# Substitutions in a minibinder for a cyanobacterial transcription regulator

The target is a helix-turn-helix transcription regulator from Cyanophyceae, possibly just one domain of it.

Target sequence: MTLTFNPEKYKELLTAYLPKIIKTEAENEEALAIVEDLMHRERSPEEDELYQLLITLIEKFEQEYYQINQQNNPQSMLLFLLDDSGKNKVDLQVFLGSESLVDNILNGKQKINIELSQKLGEFFNVEASLFHE

Starting binder, 68 residues: SKEETLRELRQLMAQAPPRMREDVRRIIKDFGITSEEELLALVEAIQNGELTRFRILIAEKKIKEARQ

Predicted structure:
Amino acid sequence: MTLTFNPEKYKELLTAYLPKIIKTEAENEEALAIVEDLMHRERSPEEDELYQLLITLIEKFEQEYYQINQQNNPQSMLLFLLDDSGKNKVDLQVFLGSESLVDNILNGKQKINIELSQKLGEFFNVEASLFHE
Amino acid sequence: SKEETLRELRQLMAQAPPRMREDVRRIIKDFGITSEEELLALVEAIQNGELTRFRILIAEKKIKEARQ
Repeated sequence: MTLTFNPEKYKELLTAYLPKIIKTEAENEEALAIVEDLMHRERSPEEDELYQLLITLIEKFEQEYYQINQQNNPQSMLLFLLDDSGKNKVDLQVFLGSESLVDNILNGKQKINIELSQKLGEFFNVEASLFHE
Repeated sequence: SKEETLRELRQLMAQAPPRMREDVRRIIKDFGITSEEELLALVEAIQNGELTRFRILIAEKKIKEARQ
């Protein structure tokens, strides 16, 4: 068994798989399928190089399309927690006793003061400080 | 502490696109991410833009463990 990288074997792999810059979700899914297949193999040095190349290309695509916004606002936290908890807007309306209050919080017309942050922390079972700016 | 790490993770997720949030949720569930050490590694991967590589490394570990 050789541990030495063979450029001719690598050339054959590149020809077979035709890796390229990923520009669409469909292309990314194809690359992920190749990575998953290679993940299940005992890889040669040449296969490992292709594997790492594909991972790099996938990472580049996902970084460009999954950017984190650095703006902290309580409305984003509220929307995240509603989605993550499986609770919906109606559940929160019942808890707070007001449809318009919930709408105004989500629209940014109502600031989340300390009292409201404590109620939201109770509703989601999280620290109230998550809703502070 | 584990609580501080969870707080930081929630702050990152509130700022993240919905697809990233779905991916992180699946990673936590599928690989049983629970310890402070595991959560910290996940947070660092997100902050450094290395979530893809983190996901793949965990999947590799799971495959190797299943082969034993």

All structures and outcomes here are computed, not measured in an assay.

The binder starts with helix 1 against the target's Met77, Phe80, Val126 and Leu130. Helix 2 reaches target Tyr66, Ile68 and Phe80, while helix 4 lies along target Met39, Ile55 and Ile58, with salt bridges to Glu59 and Glu62. Each design is compared with the parent sequence, meaning the best binder so far.

## Q15G+N48E+I63A

Binder Gln15 hydrogen-bonds to target Asn69 and Asn72, binder Asn48 grazes target Gln63, and binder Ile63 rests on target Met39 and His40. What would you anticipate from Q15G+N48E+I63A?

A decline in predicted binding, so the parent sequence stays. No reliable pose emerges. Glycine may weaken helix 1 and alanine offers less nonpolar surface, but the effects cannot be separated.

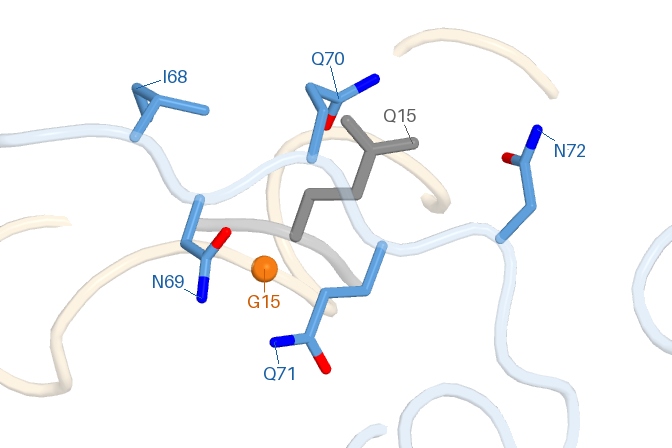
Q15G near target Asn69, Gln70 and Asn72, with the old side chain gray, the new orange and target residues blue. Only one of the repeated predictions is pictured each time, with dashes for its possible hydrogen bonds; the discussion ignores those that don't recur across predictions.

## M13L+A14Y+R55Q

Binder Met13 and Ala14 touch target Phe80, Ala14 also meets target Met77, and binder Arg55 pairs with target Glu62. What happens to affinity with M13L+A14Y+R55Q?

Predicted affinity holds about steady, and the parent sequence remains. In a shifted pose, binder Leu13 keeps its contact and Tyr14 covers target Phe80, Leu81, Val126 and Leu130. Binder Arg7 and Gln55 make no salt bridges now, perhaps offsetting the extra packing.

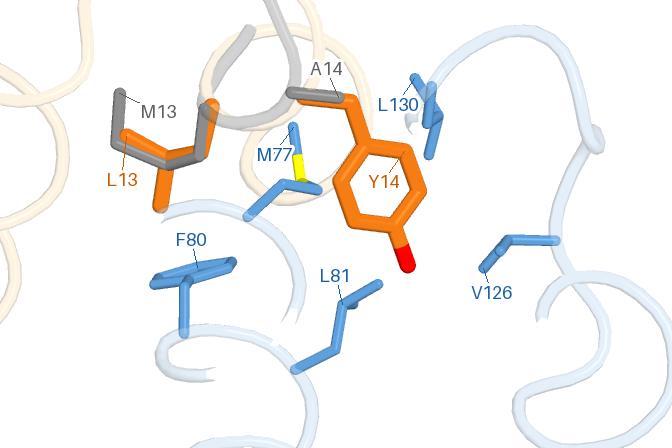
A14Y and M13L near target Phe80, Leu81 and Val126, with the old binder laid onto the new pose.

## A14S+A16I

Binder Ala14 sits on target Met77 and Phe80, while binder Ala16, in a loop, brushes target Ile68. Would you expect A14S+A16I to loosen the hold?

Yes, the modelled hold loosens, and both are dropped. Binder Ser14 keeps its neighbours and adds target Ser76, but Ile16 finds no lasting partner, and binder Met20 leaves target Ile68. Serine's hydroxyl may suit this nonpolar patch poorly.

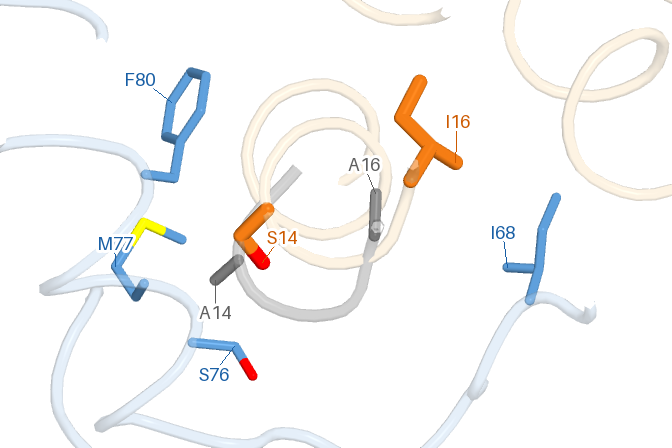
A14S and A16I near target Ile68, Ser76, Met77 and Phe80.

## A14Y+P17V+R21F

Binder Ala14 and Arg21 both lean on target Phe80, and the binder's loop residue Pro17 lies against target Tyr66. What verdict would you give A14Y+P17V+R21F?

Unfavourable: computed binding goes down, and no clear pose forms. A14Y was tolerated in other company, so suspicion falls on losing the rigid proline or crowding two new rings around target Phe80. The parent sequence stands.

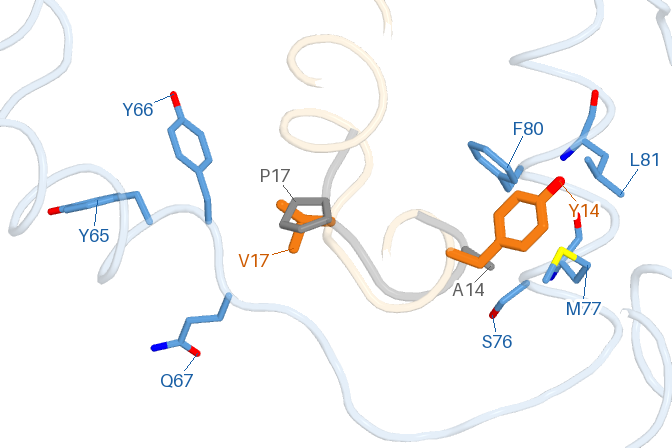
A14Y and P17V near target Tyr66, Met77 and Phe80, with the variant laid onto the earlier pose.

## Q15T+E50N

Binder Gln15 bonds to target Asn69 and Asn72, and binder Glu50 just reaches target Glu59. Does Q15T+E50N make the binder less effective?

No, it is predicted to be about equally effective, and neither substitution is kept. Binder Thr15 meets target Leu130, and Asn50 hydrogen-bonds to target Glu59. Helix 1 seems to trade one set of contacts for a comparable one.

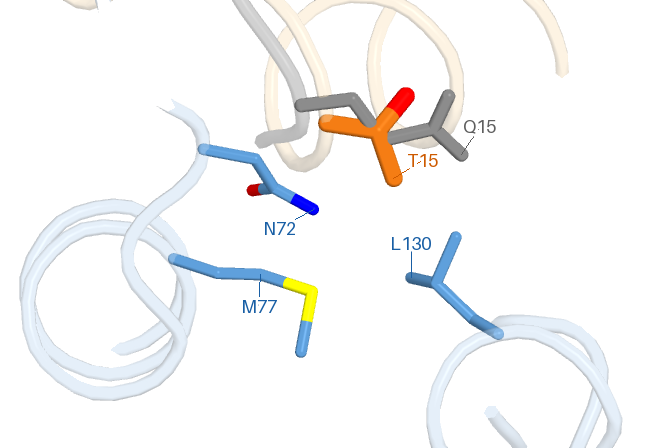
Q15T near target Asn72, Met77 and Leu130, with the old binder laid onto the new pose.

## R10M+R21D+I56V

Binder Arg10 lies across target Phe80, Val126 and Leu130. Binder Arg21 shares that Phe80, and binder Ile56 contacts target Met39 and Ile55. What outcome would you anticipate for R10M+R21D+I56V?

A steep predicted decline, with no dependable pose, so the design is discarded. Removing two positive charges and adding a negative one probably suits this acidic surface badly, and valine may also fill its site less well.

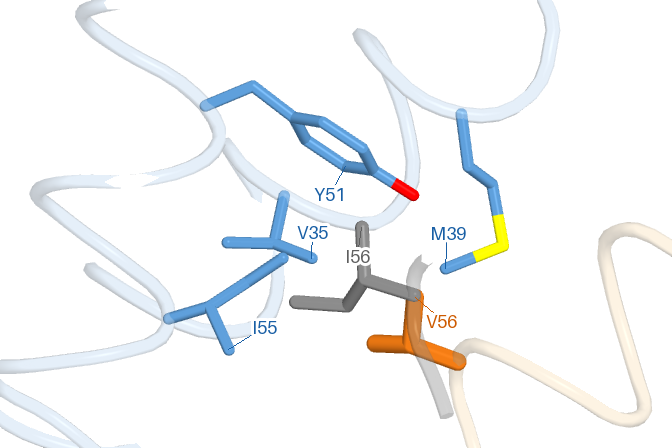
I56V near target Val35, Met39, Tyr51 and Ile55.

## R7K+I63E

Binder Arg7 forms a salt bridge with target Glu127 and touches Ser129 and Leu130 beside it. Binder Ile63 covers target Met39 and His40. How does affinity respond to R7K+I63E?

Computed affinity falls, leaving the parent sequence in place. Binder Lys7 keeps the other contacts but misses target Glu127, and binder Glu63 only skims target His40. The lost ion pair and thinner packing could both contribute.

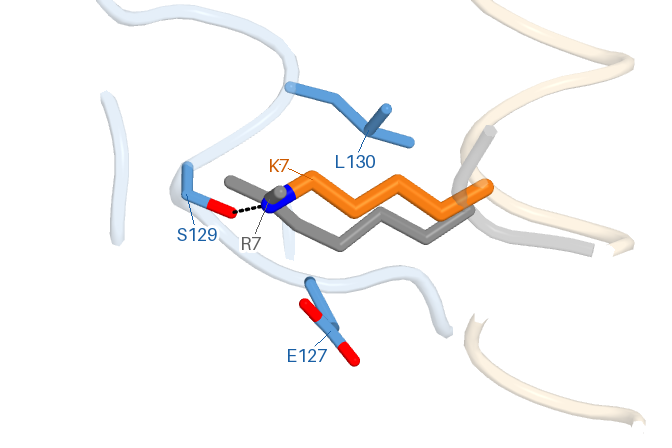
R7K near target Glu127, Ser129 and Leu130.

## G49R+E50D

In the loop before helix 4, the backbone of binder Gly49 bonds to target Gln63, and binder Glu50 sits at the edge of target Glu59. Should G49R+E50D loosen the hold?

No, the predicted hold tightens, and this becomes the parent sequence. Binder Arg49 lightly touches target Glu62, Gln63, Tyr66 and Gln70, while Asp50 lies near the like charges of target Glu59 and Glu62. These contacts hardly explain the gain, though the added positive charge may help, as may a new salt bridge from binder Arg10 to target Asp84.

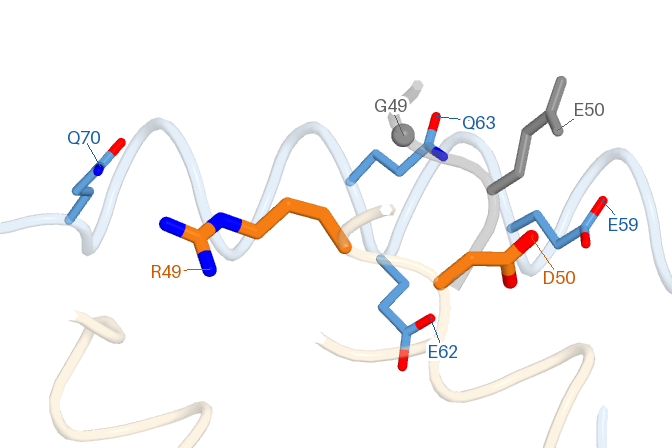
E50D and G49R near target Glu59, Glu62, Gln63 and Gln70.

## R10F+I63V+R67K

Binder Arg10 now pairs with target Asp84, bonds to the backbone of target Phe124 and rests on target Leu81 and Val126. Binder Ile63 and Arg67 both contact target His40. How would you judge R10F+I63V+R67K?

Strongly unfavourable in the prediction, and it is set aside without a convincing pose. Phenylalanine cannot make arginine's polar bonds, which plausibly outweighs the two conservative substitutions.

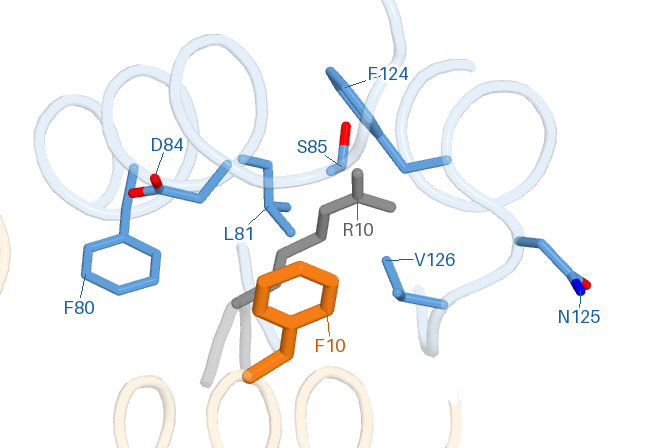
R10F near target Leu81, Asp84, Phe124 and Val126.

## T52Y+R67H

Binder Thr52 nestles against target Ile58 and Glu59, bonding to target Glu62 through both side chain and backbone. Binder Arg67 bonds to the backbone of target His40. Is the binder less effective with T52Y+R67H?

Yes, it is modelled as less effective, so neither is retained. Binder Tyr52 reaches target Leu32 but gives up the side-chain bond, and binder His67 loses touch. Extra bulk apparently fails to replace well-placed hydrogen bonds.

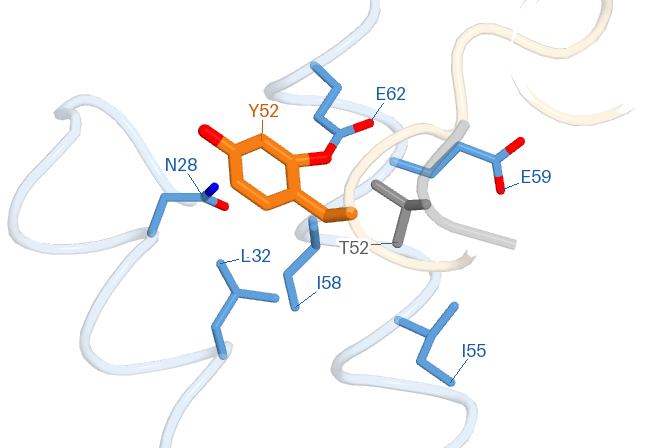
T52Y near target Leu32, Ile58, Glu59 and Glu62.

## R21Y+R25G+R53V

Binder Arg21 and Arg25 flank target Phe80, bonding to target Ser76 and Asp83 respectively. Binder Arg53 engages target Gln52 and Glu59. What do you anticipate from R21Y+R25G+R53V?

A large drop in predicted binding, and the parent sequence is unchanged. The pose becomes uncertain. Three positive charges disappear and glycine enters a helix, so several causes are possible.

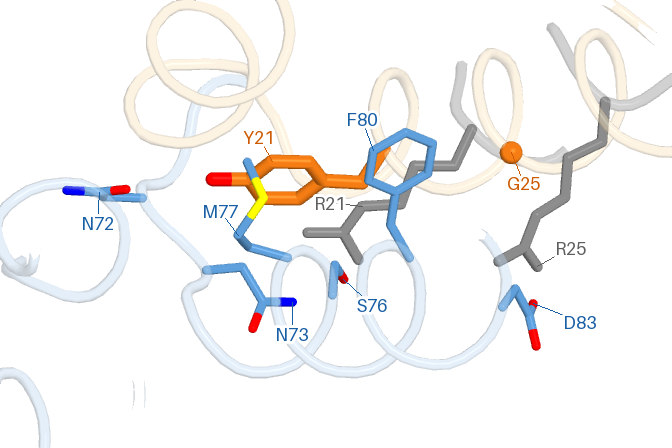
R21Y and R25G near target Ser76, Phe80 and Asp83.

## P17Q+R19L

Binder Pro17 touches target Gln70, and binder Arg19, early in helix 2, hydrogen-bonds to target Tyr65. Where does affinity go with P17Q+R19L?

Predicted affinity falls sharply, and the pair is rejected. Binder Gln17 makes only glancing contacts, Leu19 settles on target Tyr65 and Tyr66, and helix 4 loses contacts too. Proline may be shaping the loop, which would also fit the design containing P17V.

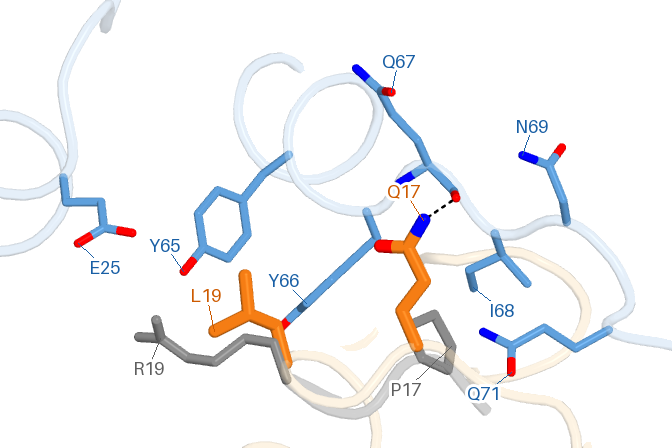
R19L and P17Q near target Tyr65, Tyr66 and Gln71.

## R19P+D50A

Binder Arg19 is bonded to target Tyr65, and binder Asp50 sits close to target Glu59 and Glu62. Would R19P+D50A weaken the grip?

No, the computed grip strengthens, and both enter the parent sequence. Binder Pro19 lies against target Tyr65 and Asn69, and Ala50 only grazes target Glu62. Proline often suits a helix's first turn, and alanine removes a repelling charge. Either may help, although E50N earlier removed that charge, alongside Q15T, without a gain.

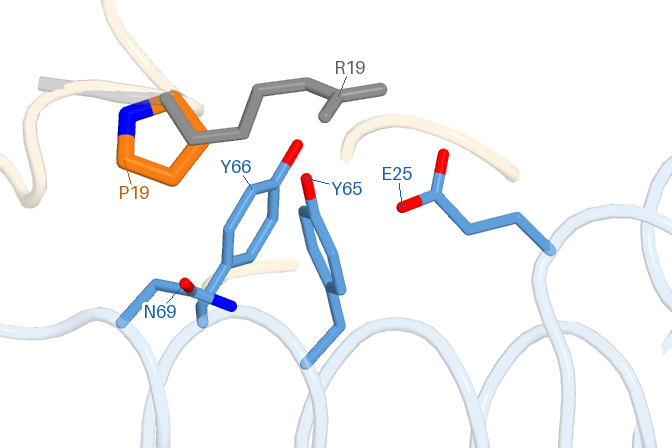
R19P near target Glu25, Tyr65, Tyr66 and Asn69.

## R10W+E60A

Binder Arg10 links target Asp84 and Phe124 across Leu81 and Val126. Binder Glu60 touches target Met39 and bonds to target Tyr51. What is your verdict on R10W+E60A?

Very unfavourable: modelled binding plunges, and the design goes no further. Binder Trp10 covers target Phe80, Val126 and Leu130 without polar bonds, Ala60 makes no stable contact, and binder Arg7 and Gln11 lose contacts. Nonpolar packing alone seems insufficient at position 10.

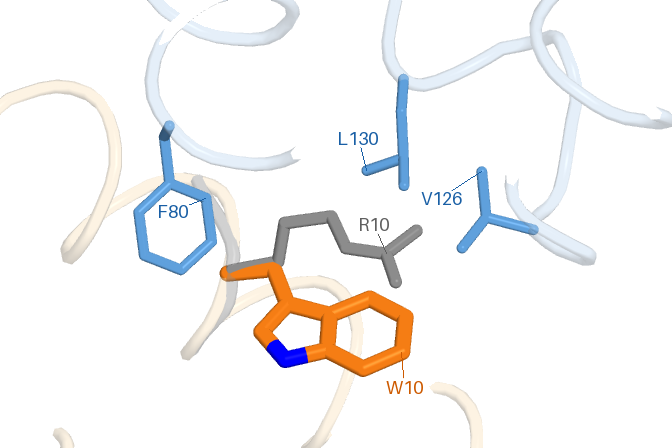
R10W near target Phe80, Val126 and Leu130, with the old binder laid onto the new pose.

## R10K+R53D

Binder Arg10 and Arg53 form salt bridges with target Asp84 and Glu59 respectively. Does R10K+R53D leave a less effective binder?

Yes, according to the prediction, so both arginines stay. Binder Lys10 keeps the packing and backbone bond but no longer pairs with target Asp84, while binder Asp53 faces target Glu59 with a like charge. Both probably worsen the electrostatic fit.

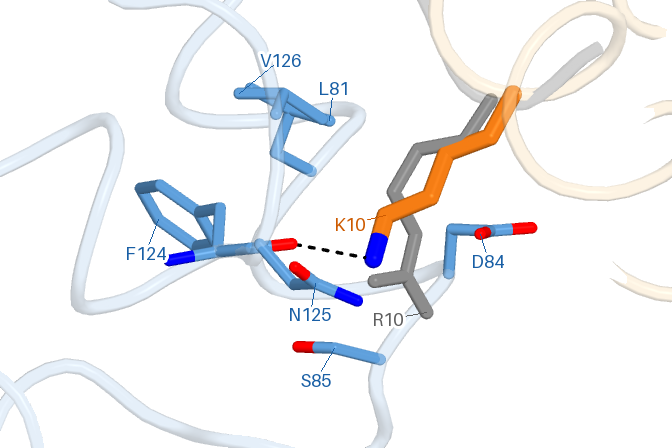
R10K near target Leu81, Asp84, Phe124 and Val126.

## K2L+D23Q+V43T

Binder Asp23, in helix 2, hydrogen-bonds to target Tyr66. Binder Lys2 and Val43, in helices 1 and 3, have no regular target partners. What would you anticipate from K2L+D23Q+V43T?

An improvement in predicted binding, making this the parent sequence. Binder Gln23 bonds to target Glu29, as does binder Arg26 through a new salt bridge, and binder Met20 packs against target Ile68. Removing an acid may let helix 2 approach the target's glutamates. Binder Leu2 and Thr43 stay off the interface but could act indirectly.

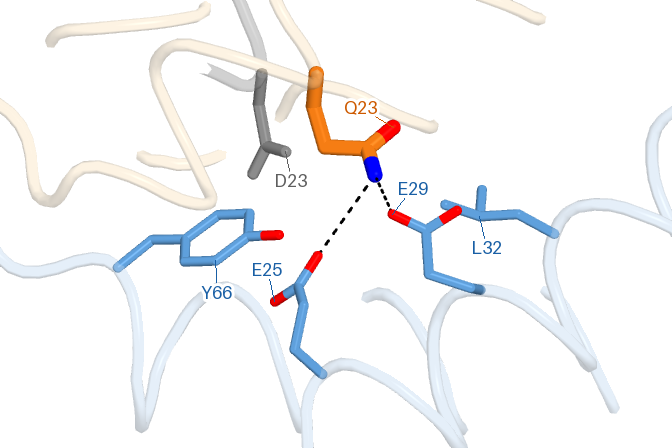
D23Q near target Glu25, Glu29, Leu32 and Tyr66.

## P19R+R49K

Binder Pro19 rests on target Glu25. Binder Arg49 now lies along target Gln63, Tyr66 and Gln67, hydrogen-bonding to both glutamines. What does P19R+R49K do to affinity?

Computed affinity falls a long way, so the parent sequence is kept. Binder Arg19 gains salt bridges to target Glu25 and Glu29, yet binder Gln23 leaves that Glu29, and binder Lys49 loses target Gln67 and the bond to Gln63's side chain. Arginine's branched tip at 49, proline's rigidity at 19, or both may matter more than the added ion pairs.

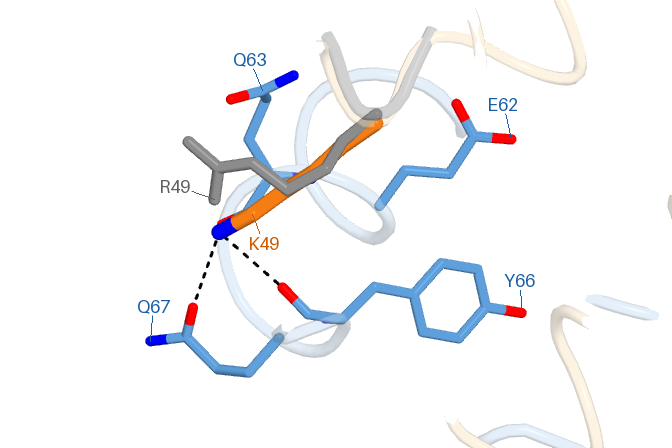
R49K near target Glu62, Gln63, Tyr66 and Gln67.

## The best design

The best design carries K2L+R19P+D23Q+V43T+G49R+E50A. It is predicted to bind far better than the start, with a confidently modelled interface.

Final sequence: SLEETLRELRQLMAQAPPPMREQVRRIIKDFGITSEEELLALTEAIQNRALTRFRILIAEKKIKEARQ

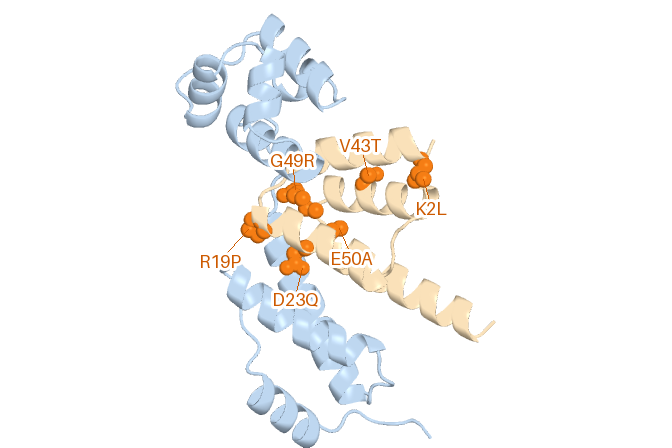
The final complex, with the target pale blue, the binder pale orange and side chains that differ from the start as orange spheres.

## What this target wants from a binder

Because substitutions came in groups, each preference is an inference. On helix 1, the predictions favour arginine at binder positions 7 and 10, pairing with target Glu127 and Asp84 while lying over target Val126. Binder positions 13 and 14 suit side chains that can pack on target Phe80, which binder Arg21 and Arg25 also cover.

Around helix 2, they favour prolines at binder positions 17 and 19, methionine at 20 against target Tyr66 and Ile68, and neutral Gln23 with positive Arg26 facing target Glu29. Further along, they favour arginine at binder position 49 against target Gln63 and Gln67, a small uncharged residue at 50, and threonine at 52 bonding to target Glu62. Binder Arg55 pairs with target Glu36, and nonpolar Ile56 and Ala59 meet target Ile55 and Met39.

The predictions discourage acids at binder positions 21 and 53, glycine within helices, and replacing the interface arginines at 7, 10 and 49, even with lysine. Larger rings and additional salt bridges do not by themselves ensure stronger predicted binding.